The target is the bacterial thiamine biosynthesis protein ThiS: MITVKVNGKDKEMKENASIADFLKSNNIDPIGVTVEYNFEVINAGSITEIMLKDGDTLEVLRFVGGG

The starting design is a 94-residue minibinder: DLKKIVEEQRENPEKIYDEDDGTEYEFLFYYIEDDDGEFIDVRVKEDGKPIEEEIKLIGEYNPEENKALVKEGDFLLDIKIEDDKLNYEVYKRI

The predicted pose of the binder on its target:
Amino acid sequence: MITVKVNGKDKEMKENASIADFLKSNNIDPIGVTVEYNFEVINAGSITEIMLKDGDTLEVLRFVGGG
Amino acid sequence: DLKKIVEEQRENPEKIYDEDDGTEYEFLFYYIEDDDGEFIDVRVKEDGKPIEEEIKLIGEYNPEENKALVKEGDFLLDIKIEDDKLNYEVYKRI
Repeated sequence: MITVKVNGKDKEMKENASIADFLKSNNIDPIGVTVEYNFEVINAGSITEIMLKDGDTLEVLRFVGGG
Repeated sequence: DLKKIVEEQRENPEKIYDEDDGTEYEFLFYYIEDDDGEFIDVRVKEDGKPIEEEIKLIGEYNPEENKALVKEGDFLLDIKIEDDKLNYEVYKRI
């Protein structure tokens, strides 16, 4: 088991999970979300390649608007 | 000049409408400089009212990439300086 801080809250999860695996297991559609992984906004292609580690930080976000 | 760009944006703030919850936001940008570097402070108004102590968004400006990432509470702002103008995208936690 590892602990990842997701949206400011600690979550325990099994080892060897990608960001995409996490989203799927939480019924979050990766279409329409933006992910910040360890203080870096990442592109959608990276969510299947990045494996979550103990102590990681993840922000799962939606776009609101811009100026 | 980052300070001038930030001050000019604040004179003409854009209104951003969140379609998911119906809230209208304004983001006001302030320039801060100290011994540790340059920072952008963001203040948020919800439906024309300041969000009090809960959201004071401060992020360090990266002059090599002309970017700042500012987050606090449920908000993340991705800020870029292009053509002497401040551009930004607003995200909220799901």

The site centres on the target's C-terminal strand, from E59 to G67, flanked by target N7 and V33 to V41. The binder's seventh strand pairs with it through backbone hydrogen bonds, and binder residues 88 to 94 lie along its length. All structures and outcomes here are computed estimates of the interface, and none has been tested by experiment.

## Mutant 1: positions 60, 61 and 90

With E to S at position 60, Y to F at position 61 and V to I at position 90, the binder is predicted to bind better. Only position 90 touches the target. Isoleucine keeps the backbone bonds to target V64 and G65 and extends its packing from V64 to G65, plausibly because the extra carbon reaches the glycine's exposed backbone. The distant substitutions may also contribute, and all three pass into the current lead.

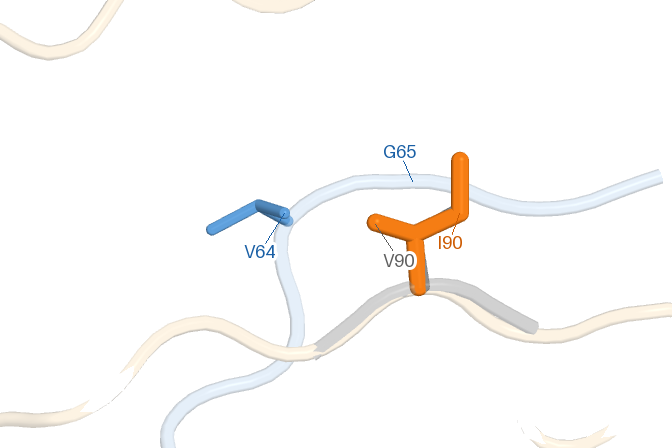
V to I at position 90 beside target V64 and G65, with the old side chain gray, the new one orange and target residues blue. In every panel, a dashed line is a polar contact in that particular model; the text follows the consensus of the predictions, so the two can differ.

## Mutant 2: positions 14 and 69

Changing E to Q at position 14 and L to I at position 69 is expected to hurt. Binder E14 lies against target G65 and G66 and bonds to the G66 backbone, whereas Q14 only grazes the tail. I69 gives up leucine's contact with target V41. Either loss could matter, and the current lead stays.

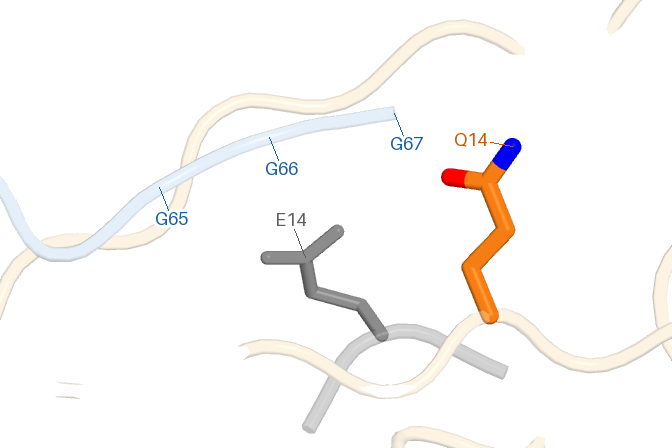
E to Q at position 14, with target G65, G66 and G67.

## Mutant 3: positions 69 and 94

The mutant with L to Y at position 69 and I to M at position 94 ranks lower. Binder Y69 keeps target V41 and adds a hydrogen bond to target E36. M94 packs against the same residues as isoleucine, target V33 and V60 to R62, but loses a backbone bond to target N7. The more flexible methionine may anchor the terminus less firmly.

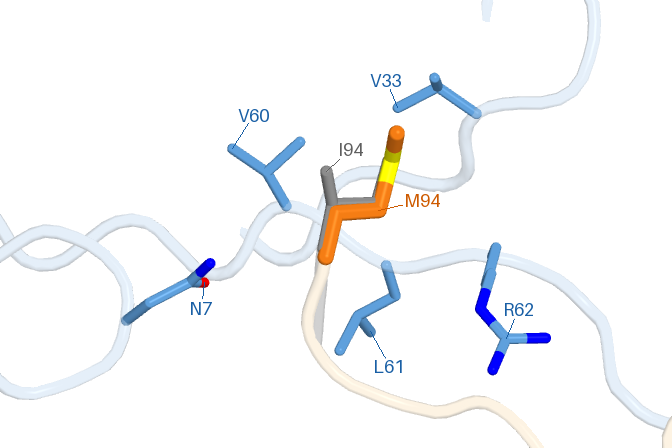
I to M at position 94, with target N7, V33, V60, L61 and R62.

## Mutant 4: positions 69 and 93

For L to F at position 69 with R to N at position 93, the predicted effect is negative. Binder F69 still meets target V41. The long R93 both forms a salt bridge with target E59 and bonds to the backbone of target N7. Short, neutral asparagine keeps just a hydrogen bond to E59 from this pair, a likely cost.

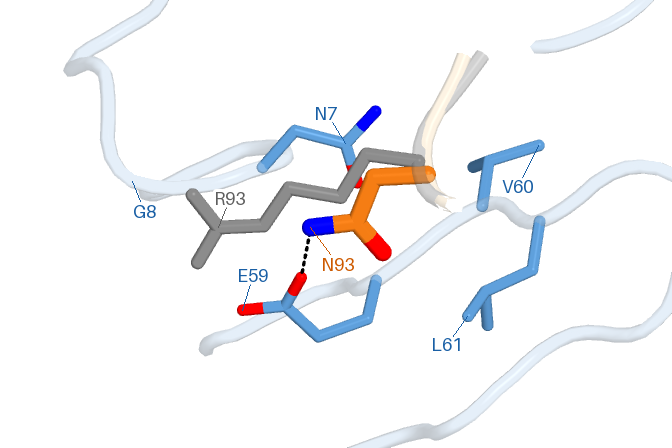
R to N at position 93, with target N7, G8, E59, V60 and L61.

## Mutant 5: positions 88, 89 and 91

Together, Y to L at position 88, E to L at position 89 and Y to S at position 91 are predicted to weaken binding greatly. Binder Y91 spans target T34, L61, R62 and F63, while serine reaches only L61. L88 keeps its backbone bond but no longer covers target G66 and G67, and L89 still touches target F63. Removing two rings probably strips away too much buried surface.

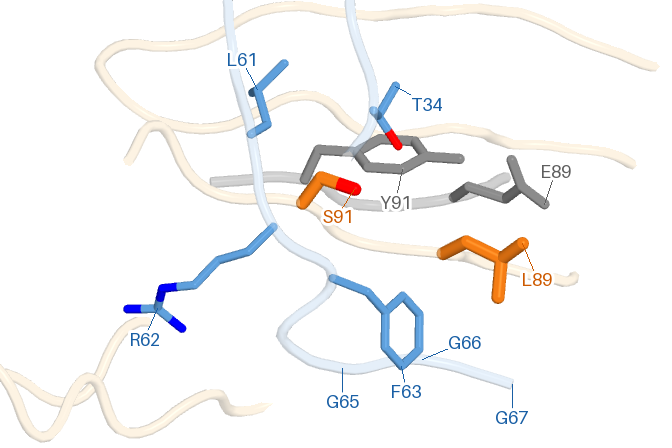
Y to S at position 91 and E to L at position 89, with target T34, L61 to F63 and G65 to G67.

## Mutant 6: positions 18, 71 and 90

Combining D to W at position 18, K to Y at position 71 and I to Q at position 90 ranks far lower. Binder W18 finds no stable partner, and Y71 trades a salt bridge with target E36 for a hydrogen bond. Q90 retains isoleucine's contacts but puts a polar amide against target V64, which also loses binder I16 and K92. Disruption of this greasy patch is one plausible cause.

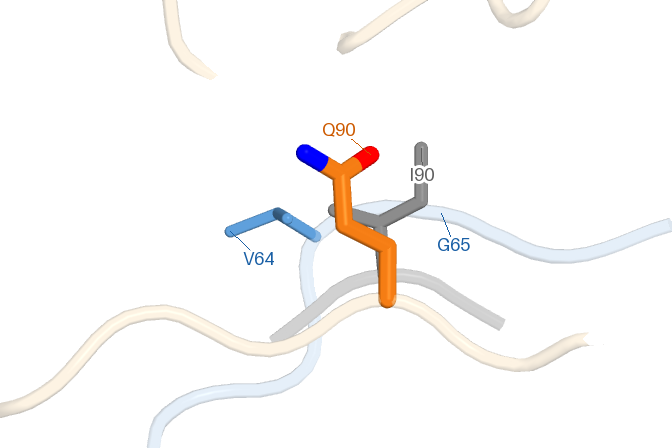
I to Q at position 90, with target V64 and G65.

## Mutant 7: positions 14 and 76

Substituting E to V at position 14 and L to K at position 76 is predicted to weaken binding. Binder V14 loses touch with the glycine tail. K76 forms a salt bridge with target E36 but abandons leucine's packing on E36 and target L61. The new charge pair apparently cannot repay these losses.

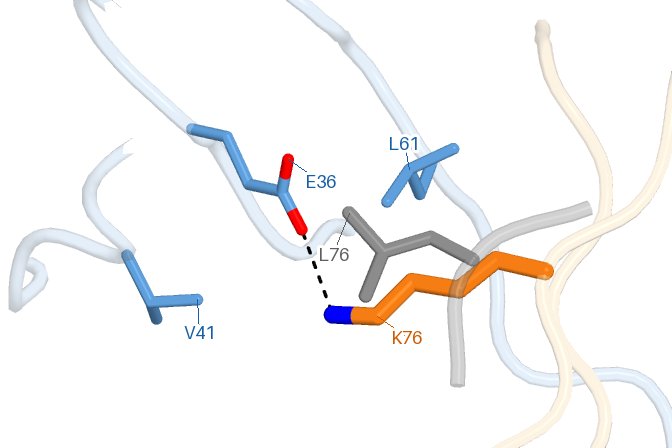
L to K at position 76, with target E36, V41 and L61.

## Mutant 8: positions 86 and 89

L to G at position 86 with E to K at position 89 is expected to hurt severely, and no reliable complex emerges. In the current lead, binder L86 only brushes target G67, and E89 rests on target F63. Glycine might destabilize the pairing strand, or the charge reversal might be unfavorable, but the contacts cannot say which.

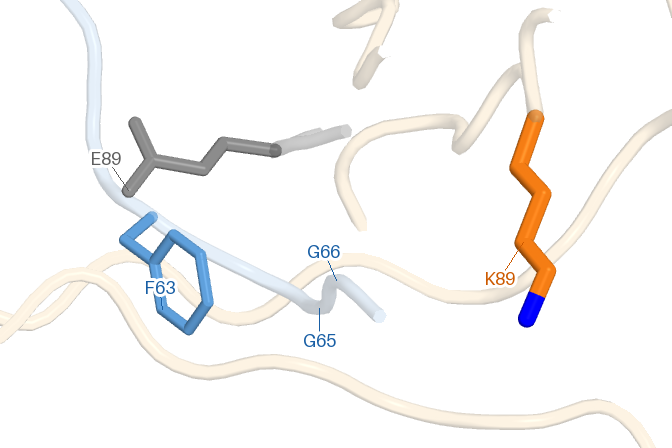
E to K at position 89, overlaid on the earlier design's pose, with target F63, G65 and G66.

## Mutant 9: positions 78, 88 and 93

The predicted effect of D to G at position 78, Y to R at position 88 and R to K at position 93 is strongly negative. Binder R88 loses the ring's packing on target G66 and G67. K93 preserves the salt bridge to target E59 but lets go of target N7, suggesting that charge alone cannot replace arginine's branched hydrogen-bonding group. G78 costs little contact, though glycine may loosen its strand.

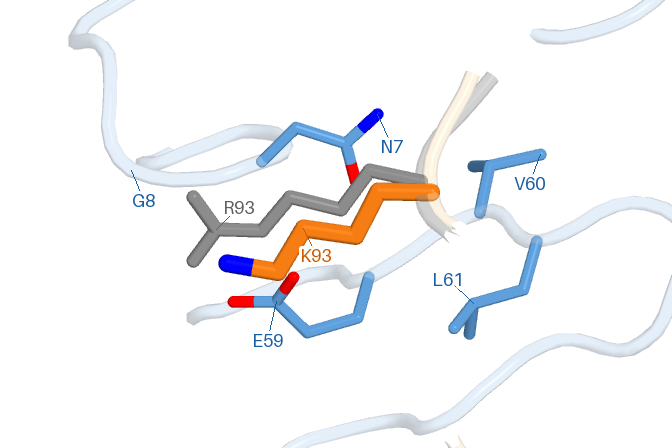
R to K at position 93, with target N7, G8, E59, V60 and L61.

## Mutant 10: positions 63 and 91

The mutant carrying P to V at position 63 and Y to F at position 91 ranks higher, and both substitutions join the current lead. Binder position 63 lies in a loop with no lasting target contact, and F91 touches the same four residues as tyrosine, so contacts do not explain the gain. Dropping the hydroxyl may suit the largely nonpolar surface of target L61 and F63.

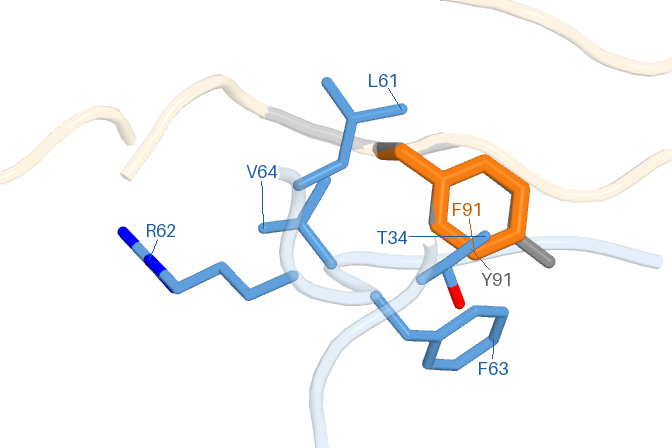
Y to F at position 91, with target T34 and L61 to V64.

## Mutant 11: positions 93 and 94

With R to N at position 93 and I to E at position 94, the binder is predicted to bind much worse. Binder N93 loses the salt bridge to target E59, and both positions release target N7. E94 gains a salt bridge to target R62 but forfeits packing on target V33, V60 and L61 and the backbone bond to V60. This end of the site seems to need a hydrophobic anchor.

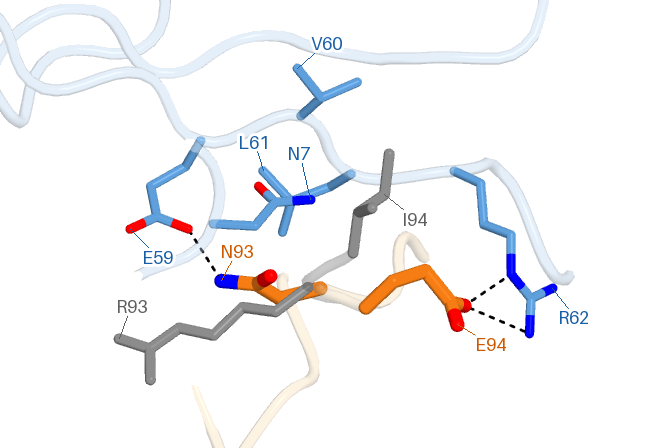
I to E at position 94 and R to N at position 93, with the old binder overlaid on the new pose and target N7 and E59 to R62.

## Mutant 12: positions 76 and 93

Introducing L to F at position 76 and R to I at position 93 is expected to hurt considerably. Binder F76 keeps leucine's contacts and adds target E59. I93 packs on target N7 and L61 but can form neither of arginine's polar links, which is the likelier problem, although the bulkier F76 may share the blame.

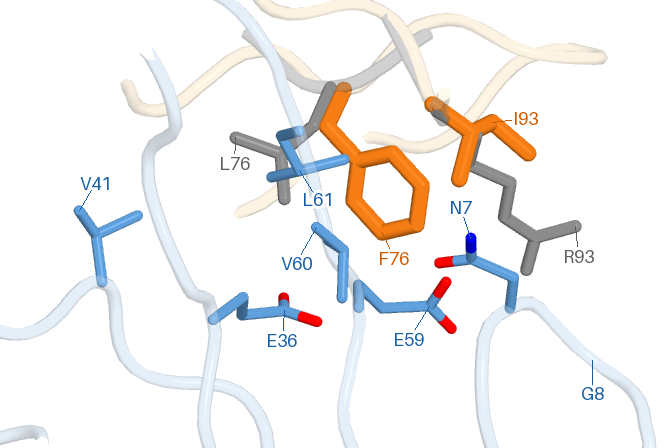
R to I at position 93 and L to F at position 76, with target N7, G8, E36, V41 and E59 to L61.

## Mutant 13: positions 86 and 91

L to F at position 86 with F to L at position 91 ranks far lower and yields no dependable binding pose. Binder F91 loses the ring that covers target T34 and L61 to F63, while a larger side chain at the peripheral position 86 could disturb the fold. Without a pose, both explanations remain conjecture.

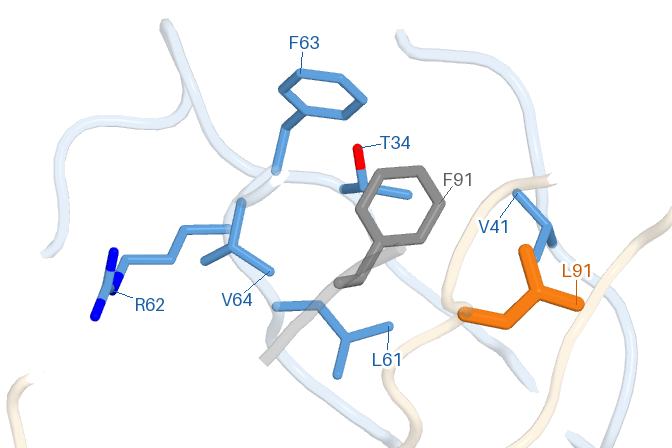
F to L at position 91, overlaid on the earlier design's pose, with target T34, V41 and L61 to V64.

## Mutant 14: positions 90 and 91

Reverting I to V at position 90 and F to Y at position 91 is predicted to weaken binding. Both residues keep their target partners, although binder F75 slips off target V64 and E14 off target G65. The result supports the more hydrophobic I90 and F91 as a pair, without separating their contributions.

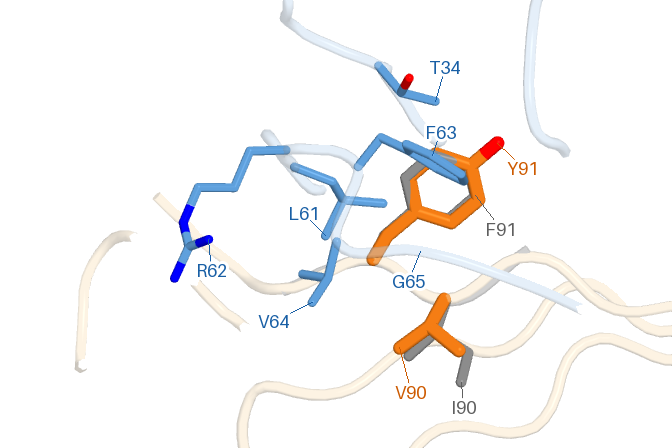
F to Y at position 91 and I to V at position 90, with target T34 and L61 to G65.

## Mutant 15: positions 46 and 71

E to L at position 46 with K to H at position 71 is expected to help, and both enter the current lead. Binder H71 replaces lysine's salt bridge to target E36 with a hydrogen bond, as tyrosine does in mutant 6, so that exchange alone hardly explains the gain. Compact histidine may fit better, or L46, which has no steady target contact, may stabilize its own strand.

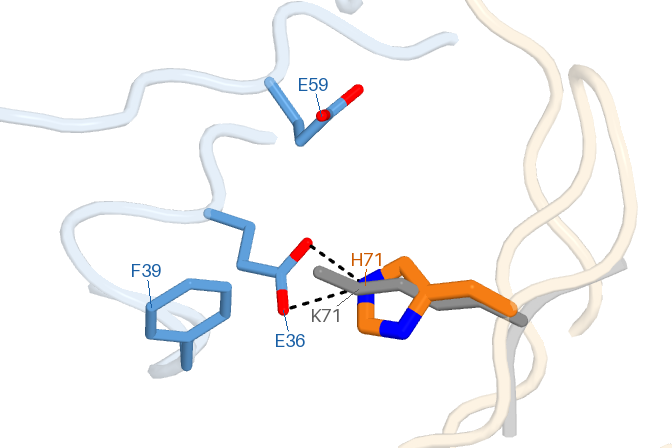
K to H at position 71, with target E36, F39 and E59.

## Mutant 16: positions 75 and 91

For F to I at position 75 with F to L at position 91, the predicted effect is strongly negative. Binder I75 loses phenylalanine's contact with target V64. L91 reaches the same residues as the ring, but perhaps covers them less fully. Every mutant lacking an aromatic residue at 91 ranks far lower, though each carries other substitutions.

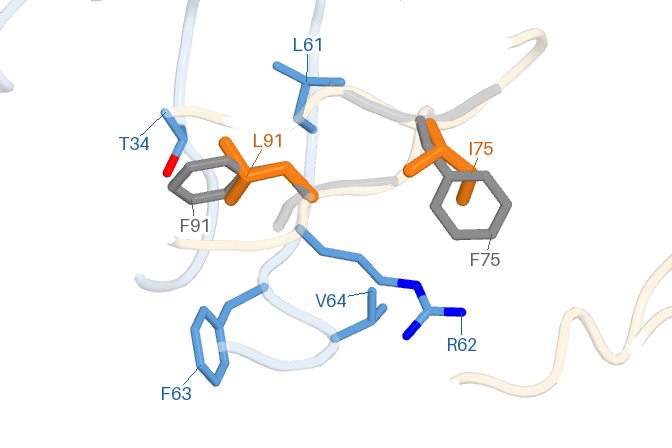
F to L at position 91 and F to I at position 75, with target T34 and L61 to V64.

## The resulting design

Mutant 15 is the best overall, ranking far above the start with a confidently predicted interface: DLKKIVEEQRENPEKIYDEDDGTEYEFLFYYIEDDDGEFIDVRVKLDGKPIEEEIKLIGSFNVEENKALVHEGDFLLDIKIEDDKLNYEIFKRI

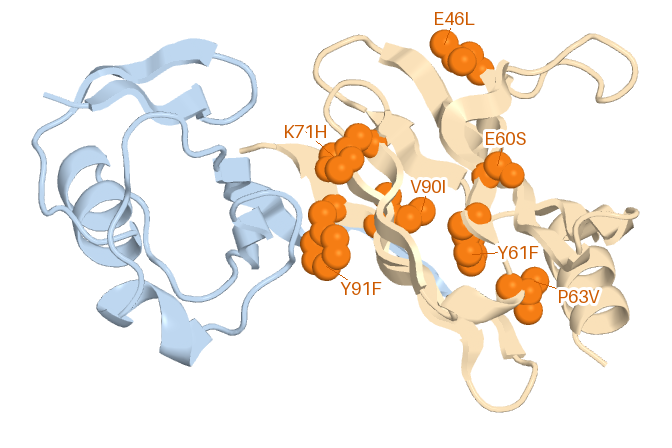
The final complex, with the target pale blue, the binder pale orange and side chains that differ from the start as orange spheres.

The predictions favor a binder strand paired with the target's C-terminus through the backbones of positions 88, 90, 92 and 94. Along it, they prefer Y88 over the target's glycine tail, I90 against target V64 and G65, and an aromatic ring at 91, apparently best phenylalanine, across target T34 and L61 to F63. R93 links target E59 and N7, while I94 supplies hydrophobic packing on target V33, V60 and L61.

Around this strand, the favored design places binder F75 on target V64, L76 on target L61, L69 on target V41, H71 at target E36 and E14 beside the tail. Because substitutions come in groups, these individual preferences are inferences. The predictions argue against removing the aromatic rings, replacing R93, introducing glycine into binder strands, and trading hydrophobic packing for a new salt bridge.